# Designing a minibinder for an Lrp/AsnC family regulator

Our target is a transcriptional regulator of the Lrp/AsnC family from Mucilaginibacter, possibly a single domain of it. The site we are looking at combines a helical region near the start of the chain with the tail at its far end.

Here is the target: MNKNLNYKPLDDLSAHILEELQLDARLPVTEIGRRVGLSAPAVAERIKRMEDEGIITGYRAMIDHDKVGLTVNAIITLKANMTHAAAAKRISEIPEIIECYNITGYNCVIMKVATPTTKRLEAIIGQLQLVGETNTSIILSPTFEPKIIRRS

And here is our starting minibinder, 66 residues long: DIALRNINRAFRELGADFELLREFYSDDGTRFFMFEDSDGFRQTVRVDTDDFEDLYDQIRDVLESR

Co-folded model of the target and the binder:
């Protein structure tokens, strides 16, 4: 049977399991099975398959930055004055840069920074300015919570 | 469709406002219906039988566990 040749990346049951995991990854496999109409072993098999195929890349706790003292959050764009590889290496050494993406357009890189103070943010900007031209925008508040990925 | 009718009846008797989103079949040919409520919560109903009591029990068990 060659369903995989023109098949969607996920079947409906696996997609539903993935939705439940995105809402609450600590949900017991037995409860997921109840919701999707599968036995616990069948759910576990599908989850393992999604992990092995790289559809699920990992699991992480969601953190409120304010409650752990990281009250200053910013988006920084950078136009590197050096090679892409050299810039990436230097950026990777700054622990407060929690996300970093190569982007198209004038700027080479966009970063998300989480810090305890504006003074520390200023120091990070100073380090980044050795790597290239920066533009910094302070994150005030989210407009909505991150959405899950679901099939329509 | 006896199974779909019984499923809709079960949701109604349990006071749950779910609407059919679509029907699908798993790789082994098992029939499922996907339902969604007004809050966007989804439930897939496995159809091994069209028997009302079996479908009702399946649906009730999910609704009570949420």
């Amino acid at each position: 049977m060659n369903k995989n040749l023109n098949y969607k990346p996920l079947d409906d049951l696996s997609a539903h399991i993935l939705e439940e995991l995105q809402l609450d990854a600590r949900l017991p496999v037995t409860e997921i099975g109840r919701r999707v109409g599968l036995s616990a072993p069948a759910v576990a098999e599908r989850i393992k398959r999604m992990e092995d195929e790289g559809i699920i890349t990992g699991y992480r706790a969601m953190i409120d930055h304010d409650k752990v003292g990281l009250t200053v959050n910013a988006i920084i764009t950078l136009k590197a004055n050096m090679t892409h590889a050299a810039a990436a290496k230097r950026i990777s050494e700054i622990p407060e840069i929690i996300e970093c993406y190569n982007i198209t357009g004038y700027n080479c890189v966009i970063m998300k920074v989480a810090t305890p103070t504006t003074k520390r943010l200023e120091a990070i900007i100073g380090q980044l300015q050795l790597v290239g031209e920066t533009n910094t925008s302070i994150i005030l508040s989210p407009t909505f919570e991150p959405k899950i990925i679901r099939r329509s | 469709d006896i199974a779909l009718r019984n499923i809709n009846r079960a949701f109604r008797e349990l006071g749950a406002d779910f609407e059919l989103l679509r029907e699908f079949y798993s790789d082994d040919g098992t029939r499922f219906f996907m339902f969604e409520d007004s809050d966007g919560f989804r439930q897939t109903v496995r159809v091994d039988t069209d028997d009302f009591e079996d479908l009702y029990d399946q649906i009730r068990d999910v609704l009570e566990s949420r």

Every structure and outcome you will meet is a computed prediction, untested by experiment. At each step we mutate the best design so far, the template, and compare the result with it. We begin with a binder that has no reliable position on the target.

## 1. R22Q and R42E

We flag R22Q with R42E as probably looser than the template, going by the prediction. The mutations remove positive charges from the binder's first and third strands. Neither design docks convincingly, so we have no contacts to explain the difference.

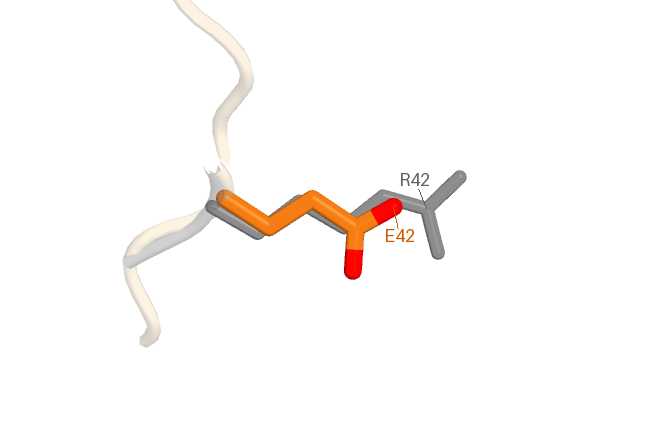
R42E, with the old binder laid onto the new pose and no target residue near enough to draw; in these close-ups, old side chains are gray, new ones orange and target residues blue. Dashes in these pictures mark polar contacts in a single prediction; a bond that most other predictions lack is treated as absent in the text.

## 2. D37E

After D37E, predicted binding improves greatly. This second-strand side chain keeps its charge and grows by one methylene group, and the binder now settles into a defined pose. Yet its Glu37 makes no lasting contact with the target, so the effect may be indirect. This design becomes the template.

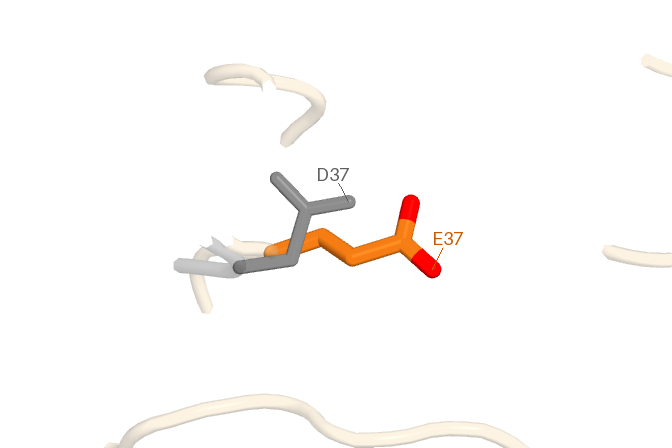
D37E, with no target residue close enough to draw.

## 3. R42H

If we apply R42H, we expect binding to go down sharply. Look at what the binder's Arg42 does from the third strand. It forms a salt bridge with target Glu19, hydrogen-bonds to the backbone of target Arg151, and rests against target Arg150 despite their like charges. Histidine is shorter and mostly neutral, so it probably cannot cover these jobs, and the pose becomes uncertain.

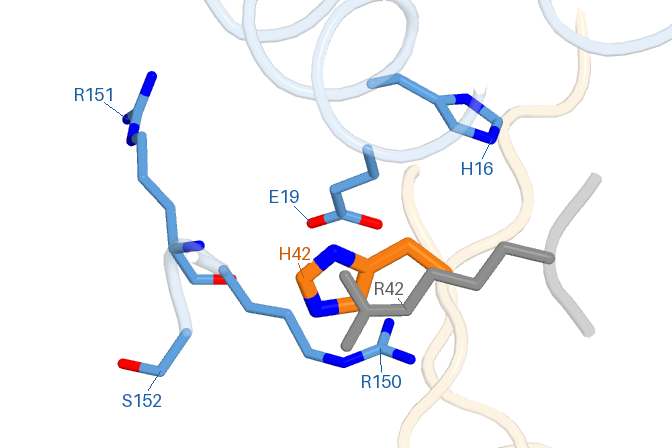
R42H beside target His16, Glu19, Arg150, Arg151 and Ser152.

## 4. F41Q, T44P and D61I

Against this target, F41Q, T44P and D61I make for a much worse predicted binder, with no dependable pose. In the template, binder Phe41 lies against target Arg35, and binder Asp61 grazes target Arg34. Binder Thr44 hydrogen-bonds to target His16, nestles against Val36 and forms a backbone-to-backbone hydrogen bond with Arg35. Proline lacks both a hydroxyl and a backbone NH, which makes it a suspect, but we cannot separate the three mutations.

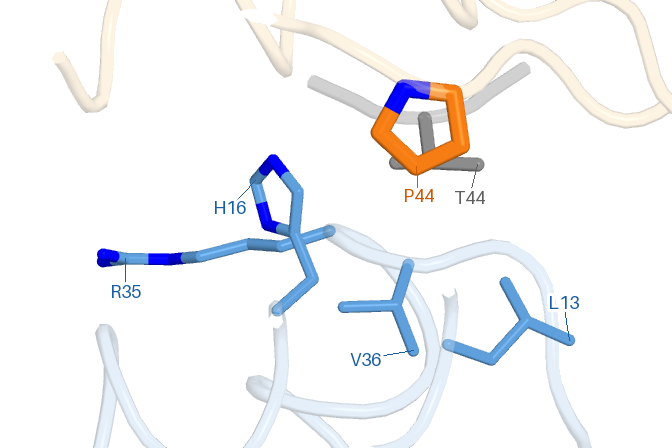
T44P among target Leu13, His16, Arg35 and Val36.

## 5. S26A, E37D and D61R

The prediction flags S26A, E37D and D61R as probably looser than the template. Contacts hardly change: binder position 26 still brushes target Leu13, and position 61 still brushes target Arg34. Undoing our earlier mutation at 37 may cost something, as may putting one arginine near another, but neither is tested alone here.

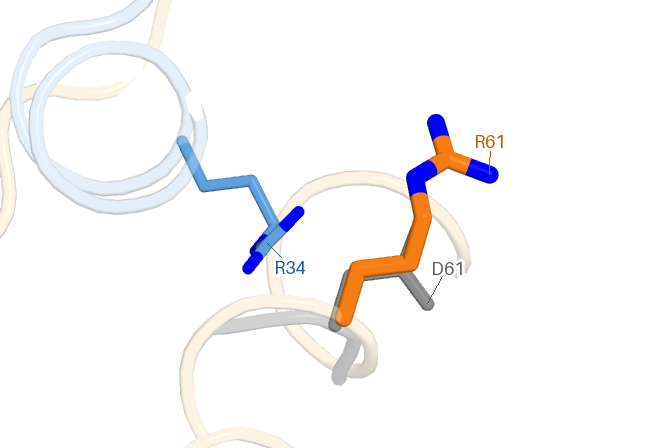
D61R near target Arg34.

## 6. D17S and E53Q

With D17S and E53Q, modelled binding improves. Two negative charges leave the binder, one from a loop and one from its second helix. Neither position touches the target consistently, before or after, so the contacts offer no explanation. We carry both mutations forward.

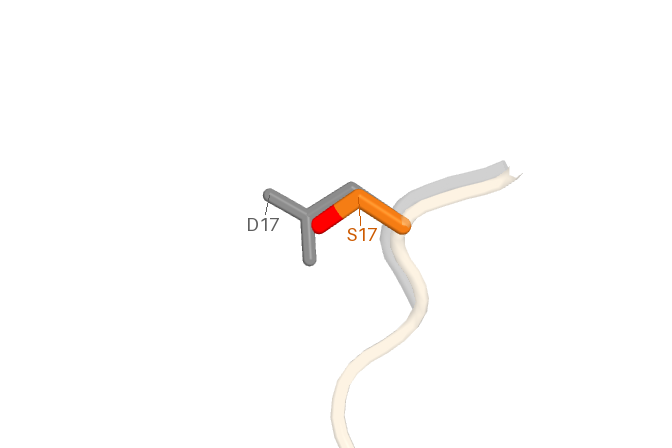
D17S, with no target residue close enough to draw.

## 7. T44E and S65G

Apply T44E and S65G, and predicted binding goes down steeply. Glutamate puts a longer, charged group where binder Thr44 fits between target His16 and Val36. Glycine removes the hydroxyl that binder Ser65, on the second helix, offers to target Glu31, and it may also loosen that helix. Either could explain why the binder no longer docks reliably.

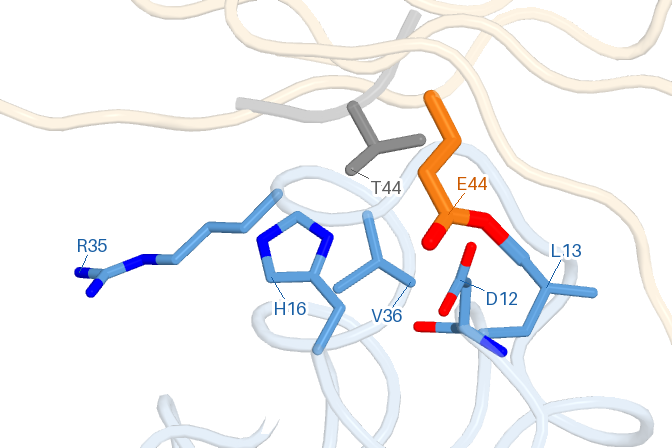
T44E among target Asp12, Leu13, His16, Arg35 and Val36.

## 8. F24Y, F41D and R42N

Together, F24Y, F41D and R42N make for a far worse binder in the model, and its placement becomes unclear. Binder Phe24, which sits against target Asp12 and Leu13, gains a hydroxyl. Binder position 41 loses its ring beside target Arg35, and position 42 loses the charge that pairs with target Glu19. The arginine loss echoes step 3, though all three may contribute.

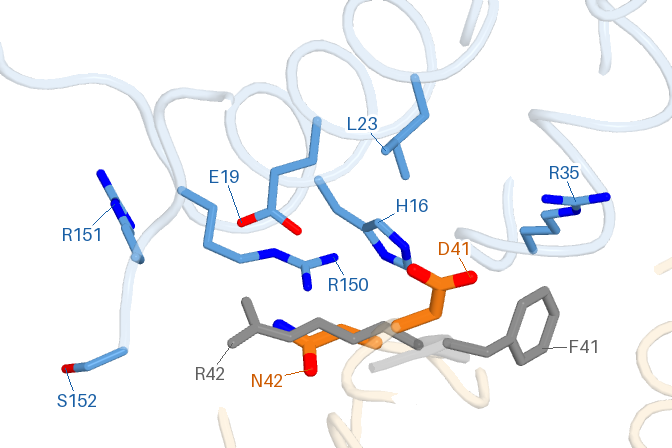
R42N and F41D laid onto the earlier pose, near target His16, Glu19, Arg35 and Arg150.

## 9. S38E, Q43M and D50E

We flag S38E, Q43M and D50E as probably tighter than the template, as computed. The binder's two new loop glutamates make no sustained target contact, and its Met43 only skims target His16 and Arg35, just as the glutamine does. Elsewhere, binder Ser65 now hydrogen-bonds to and leans on target Arg34. A small shift in seating may be the benefit, though no single mutation can claim it. All three join the template.

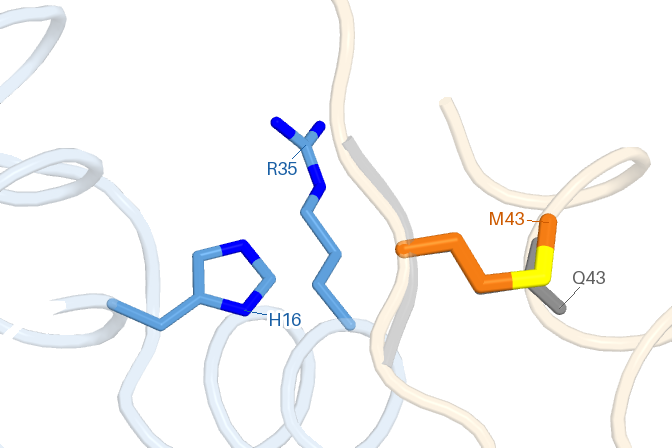
Q43M near target His16 and Arg35.

## 10. F41W

After F41W, predicted binding deteriorates. Binder Trp41 lies against target Arg35 just as the phenylalanine does, and aromatic rings are generally good partners for arginine. The larger ring may fit less comfortably, but the contacts don't show why.

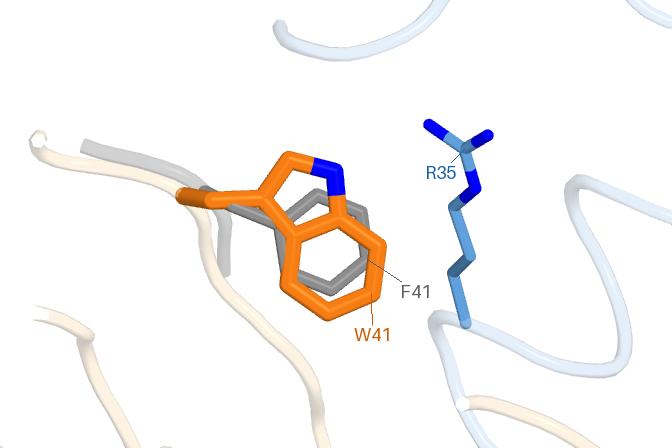
F41W beside target Arg35.

## 11. F41Y and M43A

If we make F41Y and M43A, expected binding falls a long way, and the pose is no longer trustworthy. Tyrosine adds a hydroxyl to the binder's ring at target Arg35, while alanine trims a side chain that only lightly meets the target. These look like modest changes, and we cannot tell which matters.

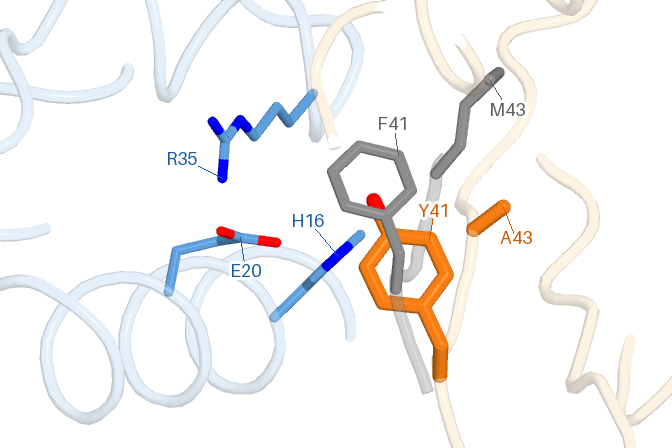
F41Y and M43A near target His16, Glu20 and Arg35.

## 12. R22T, F24N and S65R

R22T, F24N and S65R make for a much worse predicted binder, one that finds no clear pose. Threonine is probably too short to copy binder Arg22's hydrogen bond to the backbone of target Ser152. Asparagine gives up the binder's aromatic packing at target Asp12 and Leu13. And a bulky arginine replaces the small binder serine that bonds to target Glu31 and Arg34. Any of these could be responsible.

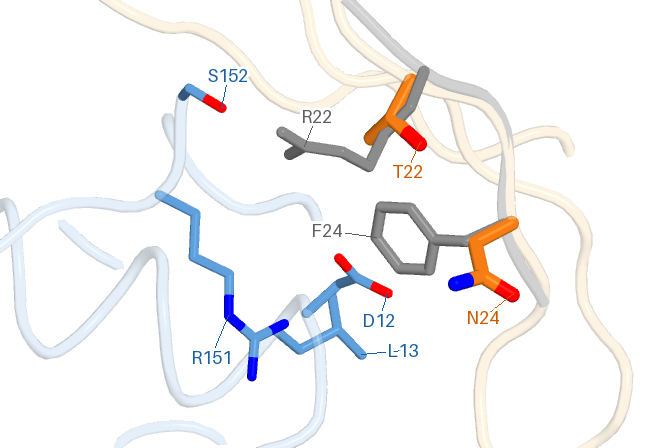
F24N and R22T laid onto the earlier pose, near target Asp12, Leu13, Arg151 and Ser152.

## 13. R22I, R42K and V62S

The model flags R22I, R42K and V62S as probably far looser than the template, and cannot place the binder with confidence. Isoleucine's side chain cannot hydrogen-bond to target Ser152, and serine offers less surface than binder Val62 does to target Arg34. Lysine keeps the charge at binder position 42 but lacks arginine's flat, multi-donor head. That may matter, although the other mutations cloud the comparison.

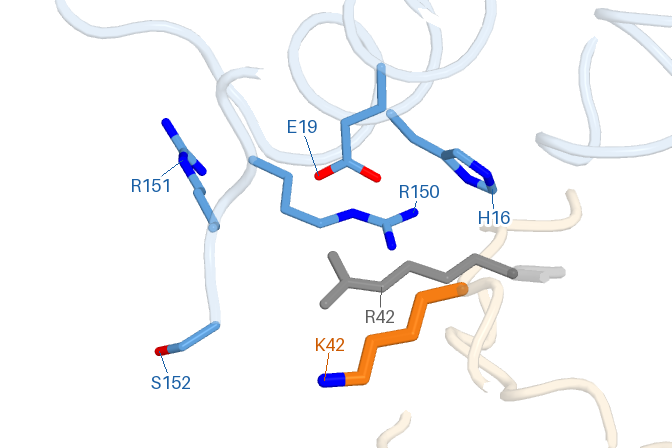
R42K laid onto the earlier pose, near target His16, Glu19, Arg150, Arg151 and Ser152.

## 14. F32I and T44V

With F32I and T44V, computed binding deteriorates badly, and the docking becomes doubtful. Binder Phe32, on the second strand, covers target Leu13 and Gly37, and isoleucine offers less surface. Valine has nearly threonine's shape but no hydroxyl for target His16. That points toward the hydrogen bond, but the lost ring could equally be the cause.

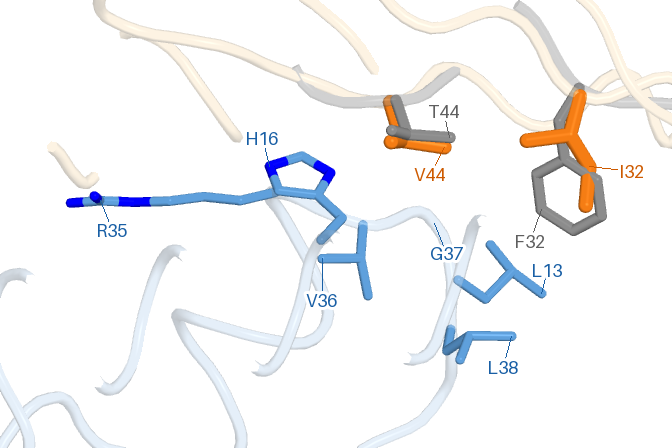
T44V and F32I laid onto the earlier pose, near target Leu13, His16, Val36 and Gly37.

## 15. G40Y and R66E

Apply G40Y and R66E, and binding is predicted to go down sharply. Binder position 40 keeps its backbone hydrogen bond to target Arg150, and the tyrosine adds packing there. Binder Arg22 even gains a salt bridge with target Asp12. But the binder's last residue stops brushing target Glu31 and Arg35, and its Ser65 loses the hydrogen bond to target Arg34. Notice that new contacts need not help: replacing glycine may strain the backbone, or the charge reversal may unsettle the helix end.

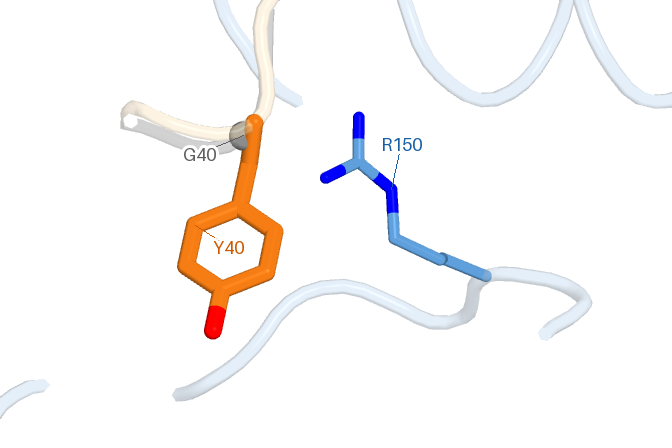
G40Y beside target Arg150.

## 16. R42S

Against the target, R42S makes for a far worse predicted binder, without a well-defined pose. Serine has neither the charge to pair with target Glu19 nor the length to follow the binder's arginine to target Arg150 and Arg151. As in step 3, changing this residue alone is enough.

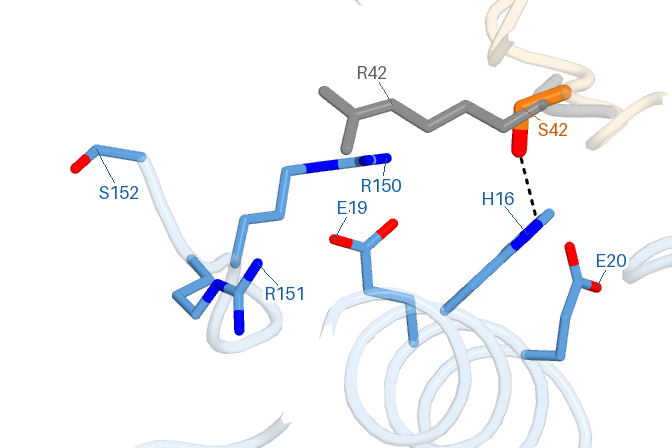
R42S near target His16, Glu19, Glu20, Arg150 and Arg151.

## 17. T44I

We flag T44I as probably much looser than the template, since the prediction drops and the pose turns unreliable. Isoleucine keeps the branched shape that suits a strand, but it is larger than binder Thr44 and cannot hydrogen-bond to target His16. Both size and polarity may count.

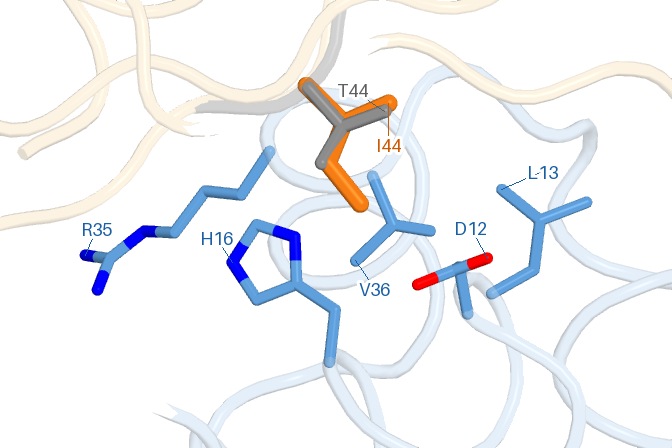
T44I laid onto the earlier pose, among target Leu13, His16, Arg35 and Val36.

## 18. T44W

After T44W, modelled binding deteriorates severely, and the binder has no settled position. Tryptophan probably overfills the space by target His16 and Val36, which could also disturb the backbone pairing with target Arg35. Every replacement we try for binder Thr44 lacks its small, hydroxyl-bearing side chain.

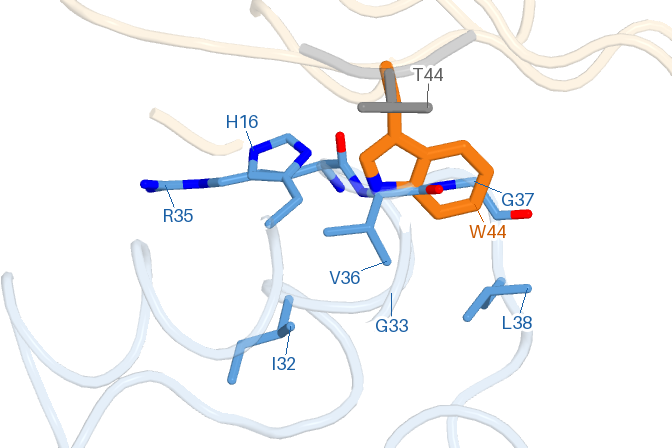
T44W among target His16, Arg35, Val36 and Gly37.

So our best design is the template from step 9, carrying D17S, D37E, S38E, Q43M, D50E and E53Q. It has a confidently modelled interface and is predicted to bind far better than the start.

Here is its sequence: DIALRNINRAFRELGASFELLREFYSDDGTRFFMFEEEDGFRMTVRVDTEDFQDLYDQIRDVLESR

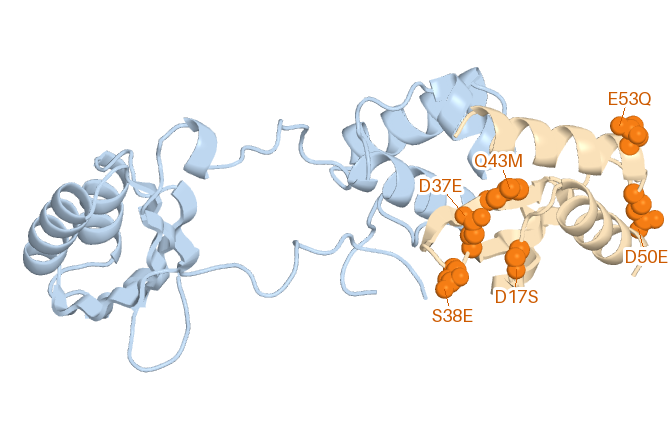
The final complex, with the target pale blue, the binder pale orange and side chains that differ from the start as orange spheres.

What does this target want? The predictions favor a binder strand that pairs with the backbone of target Arg35 and presents three side chains. Position 42 calls for arginine, linking target Glu19 to the tail. Position 44 calls for threonine, small and able to hydrogen-bond to target His16. Position 41 does best with phenylalanine against target Arg35.

Around them, the model places binder Phe24 and Phe32 on target Leu13, binder Met34 on target His16, and binder Val62 and Ser65 on target Arg34. Binder Arg22, Gly40 and Arg46 hydrogen-bond to target Ser152, Arg150 and Gly37, respectively. None of these positions is tested alone, so the case for keeping them is less direct.

The predictions argue against shortening or neutralizing binder Arg42, making Thr44 bulky or hydrophobic, and enlarging Phe41. The gains all come from positions that touch the target lightly or not at all, so the favored approach is to preserve the central contacts and explore around them.